Mutating a helical minibinder against a PhnB-like domain-containing protein

The target is a PhnB-like domain-containing protein.

Target sequence: MGKLTPYLSTEDARSQAAFYVEALGGEILSVMTHEQLMGAQHQYKDKVMHLSMVVAGGNAIFMSDSFEPFTRGPGLSLSIAYNTEDEATEAFAKLAVGGHVKYPIAQQPFGMFFGELVDQYGVTWMITAEPVVG

Starting binder sequence: MIEAIKYDLGIANQGIEFLESELRKAEAMKHKSKRVRRRIRRIKRKLRTARRIKQRLEAKLRAAEAA

The predicted pose of the binder on its target:
Amino acid sequence: MGKLTPYLSTEDARSQAAFYVEALGGEILSVMTHEQLMGAQHQYKDKVMHLSMVVAGGNAIFMSDSFEPFTRGPGLSLSIAYNTEDEATEAFAKLAVGGHVKYPIAQQPFGMFFGELVDQYGVTWMITAEPVVG
Amino acid sequence: MIEAIKYDLGIANQGIEFLESELRKAEAMKHKSKRVRRRIRRIKRKLRTARRIKQRLEAKLRAAEAA
Repeated sequence: MGKLTPYLSTEDARSQAAFYVEALGGEILSVMTHEQLMGAQHQYKDKVMHLSMVVAGGNAIFMSDSFEPFTRGPGLSLSIAYNTEDEATEAFAKLAVGGHVKYPIAQQPFGMFFGELVDQYGVTWMITAEPVVG
Repeated sequence: MIEAIKYDLGIANQGIEFLESELRKAEAMKHKSKRVRRRIRRIKRKLRTARRIKQRLEAKLRAAEAA
């Protein structure tokens, strides 16, 4: 039995994590630097080696700072299914701040409430609302 | 959350083990120059910091498990 956790490389893990707490709710659990864990003395000693957080009701995300400028490539998305359309719409709008919307969140022809965006850090999000089950 | 804190504890423990190994190497040197003695003091300071991180994570884990 294993646990899958997204591990994001980023230029500024602290700022990105704070943005996700604001957009999705949750908290930052720890921030550890290269100096703190490896005794690093180089120019990157204060960069985040490991940050952990939980968002959207307890889902973990890990992050680390890259040593060099970073451009995120396409091809990986994170998906959150909310219990209600209102929750999904609110999270979508907050995540979209400073980013761009690929597919505006709405009821789609295939019976799914769905939207897709790229946030200000280049992360692609797919946001859905779960259907009501009676 | 509990599993994320456990992962973080693993990271902190690995850092402590690394620093303890570096300390053993430095303390085992037969001749301890001024530079080596400064290195030993630096490692000990970093160990105190890493152990404090571990203590905070252990407290978070206890709180999360009690909830």

All structures and binding outcomes here are computed predictions, so experiments could tell a different story.

Carrying L to M at position 19, the first candidate is predicted to attach about as firmly as the starting binder. This residue in the binder's first helix only grazes target Q36, L37, M38 and G39, and so does methionine. Binder K46 stops resting against target G39, at no apparent cost. The starting design remains the current lead.

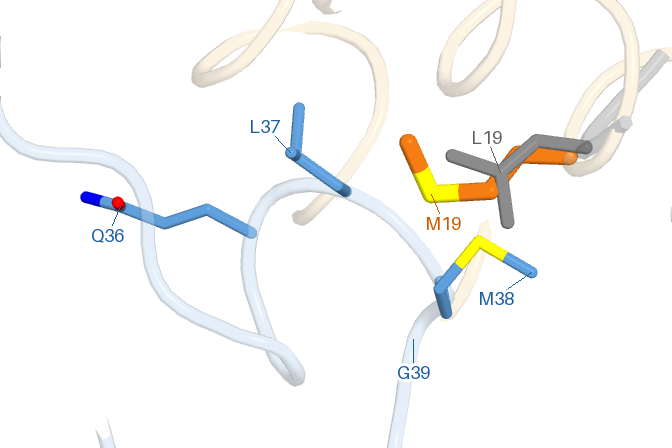
L to M at position 19 beside target Q36, L37, M38 and G39, with the old side chain gray, the new one orange and target residues blue. These views use one predicted model apiece and draw its polar contacts as dashes; the text follows the consensus of the predictions, so the two can differ.

The predicted change in binding for D to Y at position 8 is a large decrease. Binder D8 hydrogen-bonds to target S30, H50 and S52 and lies against M32, all on strands. The mutant has no reliable bound structure, but a bulky ring probably cannot fit where a short polar side chain reaches those partners.

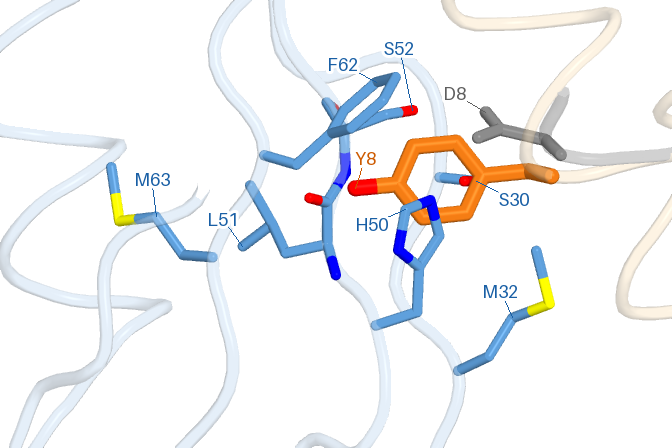
D to Y at position 8, laid onto the earlier design's pose, with target S30, M32, H50 and S52.

For D to N at position 8, predicted binding is much lower, and the binder's placement is uncertain. Asparagine is about the size of aspartate, so bulk cannot be the whole story. It removes the charge and swaps a hydrogen-bond acceptor for a donor, which may mismatch target S30, H50 and S52.

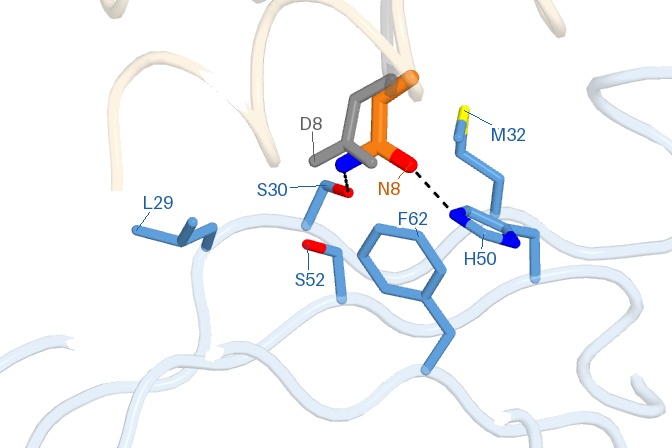
D to N at position 8, with target S30, M32, H50 and S52.

With E to W at position 3, the binder is expected to hold about as firmly as the current lead. Both side chains lean on target K3, which suggests that this contact depends little on negative charge and gains little from a large ring. The binder keeps E3.

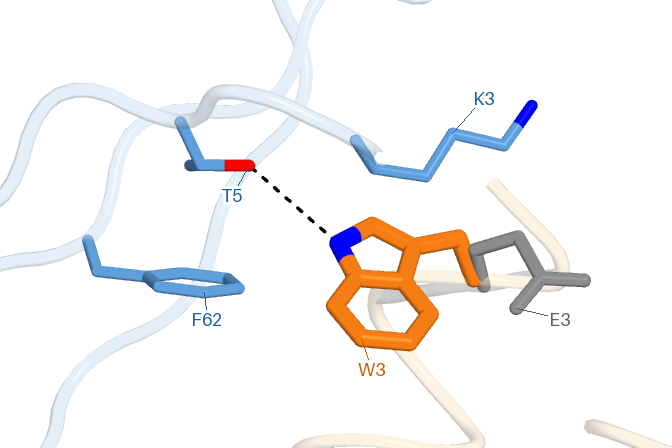
E to W at position 3, near target K3, T5 and F62.

Combining A to W at position 4 with K to R at position 46 gives a large decrease in predicted binding. In the current lead, binder A4 sits against target F62, and binder K46 hydrogen-bonds to the backbone of target G39. The new contacts are uncertain. Crowding by tryptophan is plausible, but the two effects cannot be separated.

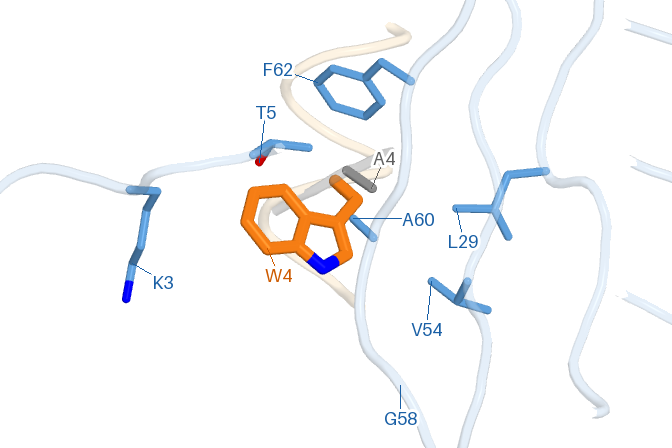
A to W at position 4, with target K3, V54, A60 and F62.

For A to L at position 4 with F to V at position 18, computed binding is lower. Leucine may crowd target F62, while valine may fall short of target M38, which binder F18 reaches. Without a dependable structure for this candidate, both explanations are guesses.

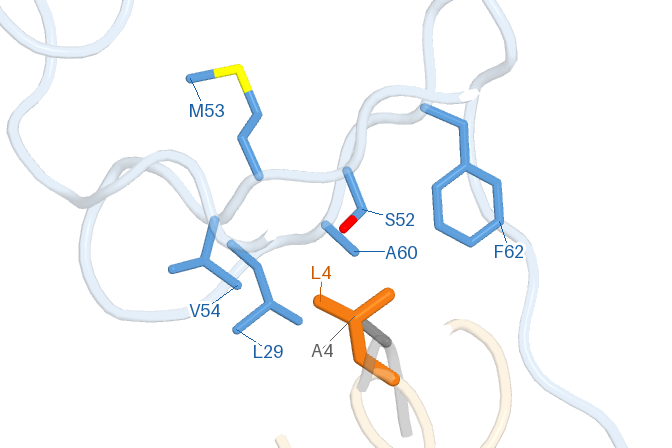
A to L at position 4, with target L29, V54, A60 and F62.

Carrying A to E at position 4 and R to K at position 42, the binder is predicted to attach far less firmly. It finds no convincing placement. Glutamate would bring charge and bulk beside the ring of target F62, which looks more disruptive than changing the binder residue that touches target Q41, though neither mutation is tested alone.

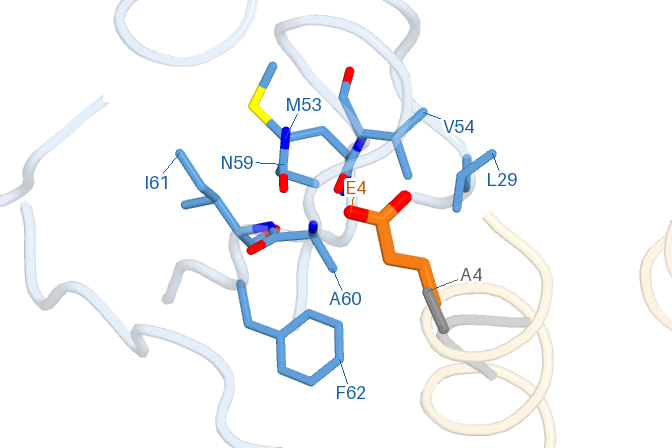
A to E at position 4, overlaid on the earlier design's pose, with target L29, V54, A60 and F62.

The modelled effect of Y to I at position 7 plus D to K at position 8 is a steep drop in binding. Binder Y7 normally rests on target H50 and F62, next to the hydrogen bonds of binder D8. The mutant's geometry is unclear, but losing the ring and adding a long positive side chain could disturb both sets of contacts.

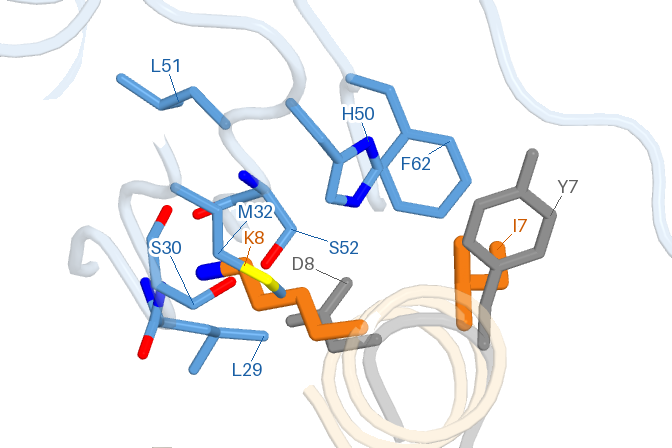
Y to I at position 7 and D to K at position 8, laid onto the earlier design's pose, with target S30, H50, S52 and F62.

For A to L at position 50, predicted binding is higher. Alanine, in the binder's second helix, hardly reaches target Q36, whereas leucine packs against target L37. That hydrophobic contact seems to outweigh the packing lost between binder D8 and target M32, and between binder I53 and target Q36. This candidate becomes the current lead.

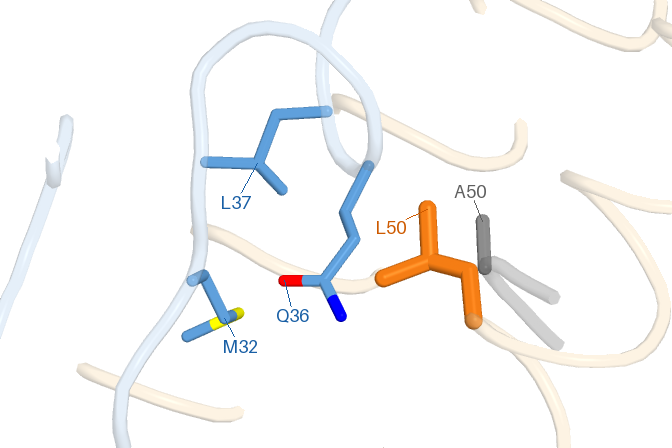
A to L at position 50, with target M32, Q36 and L37.

With D to S at position 8 and F to V at position 18, the binder is expected to hold less firmly. Serine keeps the hydrogen bonds to target S30, H50 and S52, but valine gives up target M38 and only brushes L37. Binder R42 also loses target Q41, while binder L57 settles against target S30. The cost could come from the missing ring, the missing charge or both.

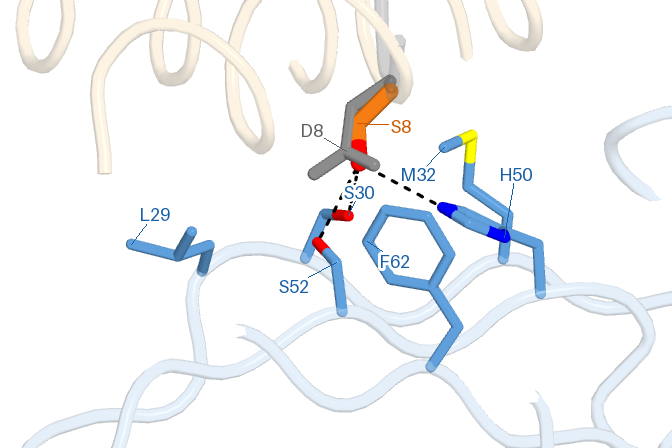
D to S at position 8, with target S30, H50 and S52.

Pairing E to M at position 3 with A to L at position 12 brings a large decrease in computed binding. Binder E3 touches target K3, and binder A12 just reaches target M32 and L37. The replacements cannot be placed reliably. Since position 3 tolerates tryptophan, I suspect leucine lacks room at position 12, but the pair does not prove it.

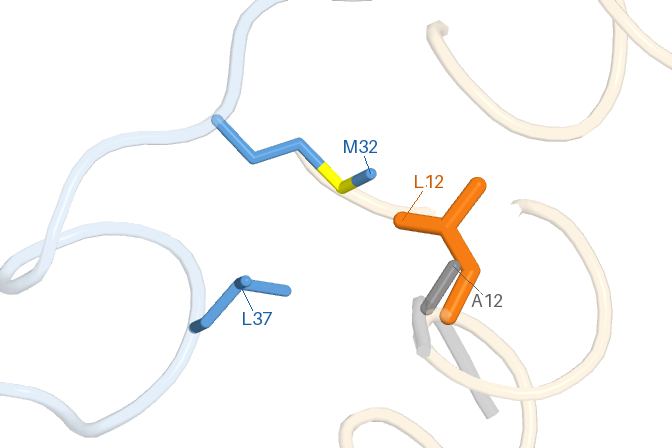
A to L at position 12, beside target M32 and L37.

For A to Q at position 4 with L to G at position 57, predicted binding is much lower, with no trustworthy bound arrangement. Glutamine may be too large beside target F62. Glycine removes a side chain that skims target L29 and S30, and it could also loosen the binder's second helix.

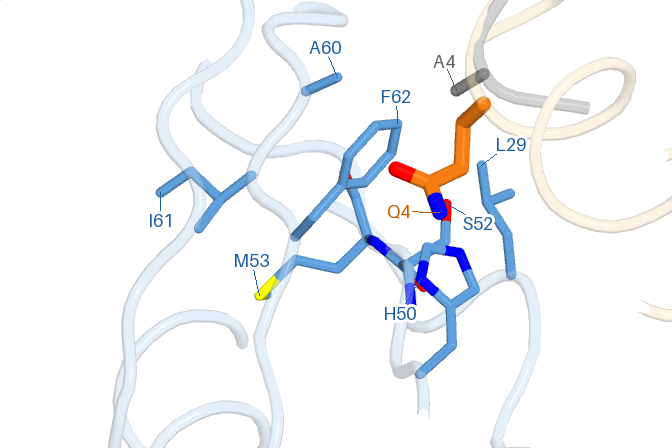
A to Q at position 4, overlaid on the earlier design's pose, with target L29, S52, A60 and F62.

Carrying Q to R at position 55, the binder is predicted to attach with about equal firmness. Neither side chain makes lasting contact with the target, which probably explains the indifference. The current lead is unchanged.

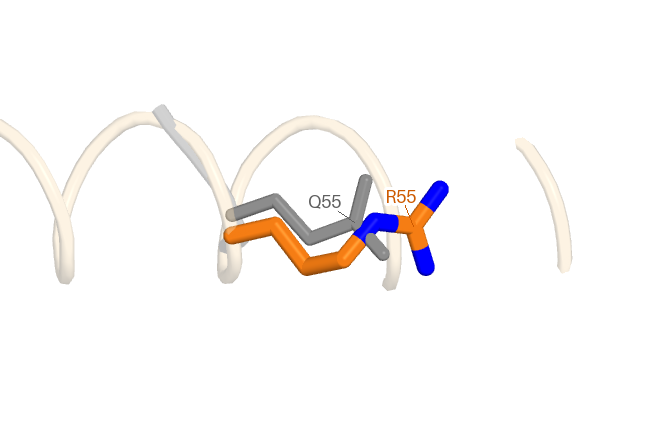
Q to R at position 55, with no target residue close enough to draw.

The predicted change in binding for L to T at position 57 is a large decrease. Binder L57 touches target L29 and S30 only lightly and the mutant's placement is unresolved, so the contacts do not explain a loss this big. Threonine's polarity or weaker helix preference may contribute.

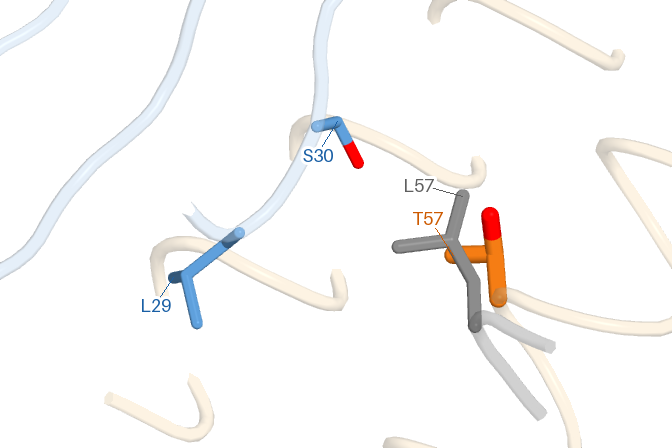
L to T at position 57, beside target L29 and S30.

For Q to M at position 14 with K to S at position 46, modelled binding is higher. Position 14 has no steady target contact before or after. In the current lead, binder K46 forms a salt bridge with target E35; serine instead hydrogen-bonds to that residue's backbone and touches target Q36. Binder L19 now packs against target L37 and M38, and binder T49 against target Q36. The shorter side chain may let the target helix sit closer, although a contribution from binder M14 cannot be excluded. Both mutations join the current lead.

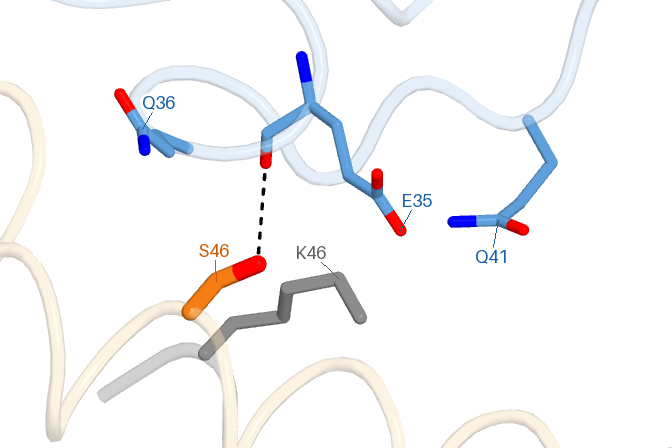
K to S at position 46, with target E35, Q36 and Q41.

With T to S at position 49 and L to I at position 50, the binder is expected to hold more firmly. Position 49 trades packing against target Q36 for a hydrogen bond to it. Position 50 shifts from target Q36 and L37 to M32 and L37, and binder S46 loses its packing against target Q36. Matching polar with polar and hydrophobic with hydrophobic may explain the gain, which belongs to the pair. Both mutations are carried forward.

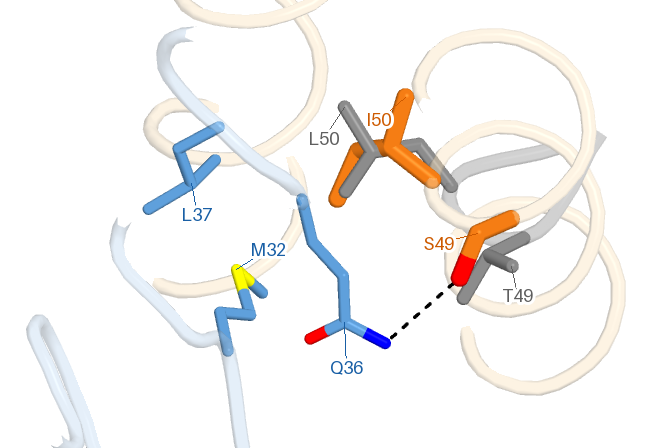
T to S at position 49 and L to I at position 50, with target M32, Q36 and L37.

The computed effect of A to W at position 4 plus I to L at position 53 is a large decrease in binding. Tryptophan keeps target F62 and adds K3 and A60, position 53 stays against target M32, and binder I50 gains target Q36. Added contacts do not account for a loss. Accommodating the ring may strain the fit, though leucine could share the blame. Neither mutation is kept.

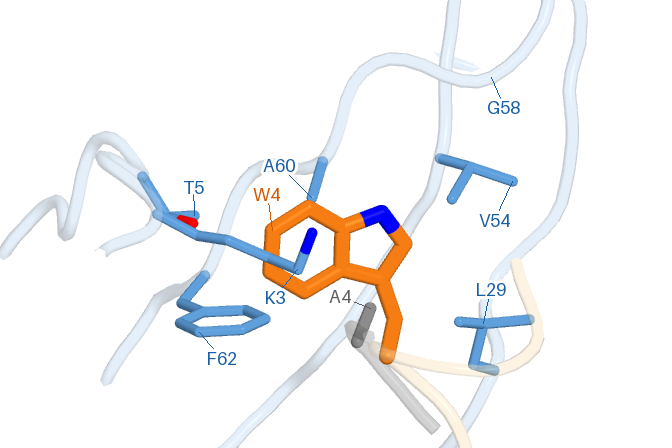
A to W at position 4, with target K3, A60 and F62.

The best design overall carries Q to M at position 14, K to S at position 46, T to S at position 49 and A to I at position 50. It is predicted to bind far better than the start, and its interface is modelled with confidence.

Final binder sequence: MIEAIKYDLGIANMGIEFLESELRKAEAMKHKSKRVRRRIRRIKRSLRSIRRIKQRLEAKLRAAEAA

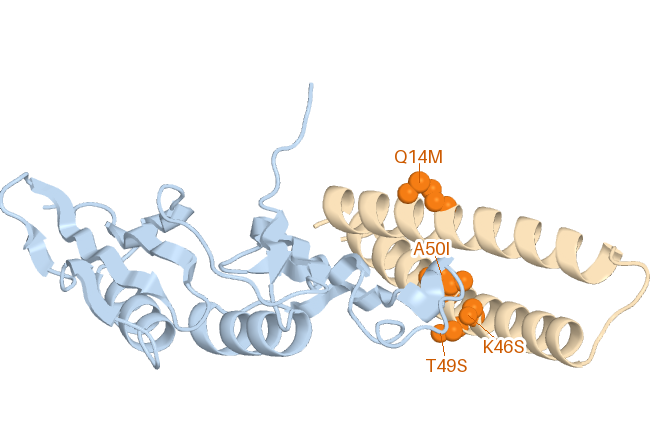
The whole final complex, with the target pale blue, the binder pale orange and side chains that differ from the start as orange spheres.

Against the target's strands, the predictions favor aspartate at binder position 8, hydrogen-bonded to target S30, H50 and S52, and leucine at position 57 beside target S30. They also point to alanine at position 4, facing target F62: every larger residue there fares worse, though always alongside another mutation. Around these, binder Y7 covers target H50 and F62, binder M1 meets target L29 and V54, and binder K60 forms a salt bridge with target E27.

Around target M32, L37 and M38, the favored design presents hydrophobic side chains, namely binder I11, F18, L19, I50 and I53, with position 50 preferring more bulk than alanine. Small polar residues at binder positions 46 and 49 supply hydrogen bonds to the target's E35 backbone and Q36. The single mutations at positions 3, 19 and 55 make little difference. The predictions argue against tyrosine or asparagine at position 8 and threonine at position 57 and, more tentatively, against enlarging positions 4 and 12 or removing the aromatic rings at positions 7 and 18.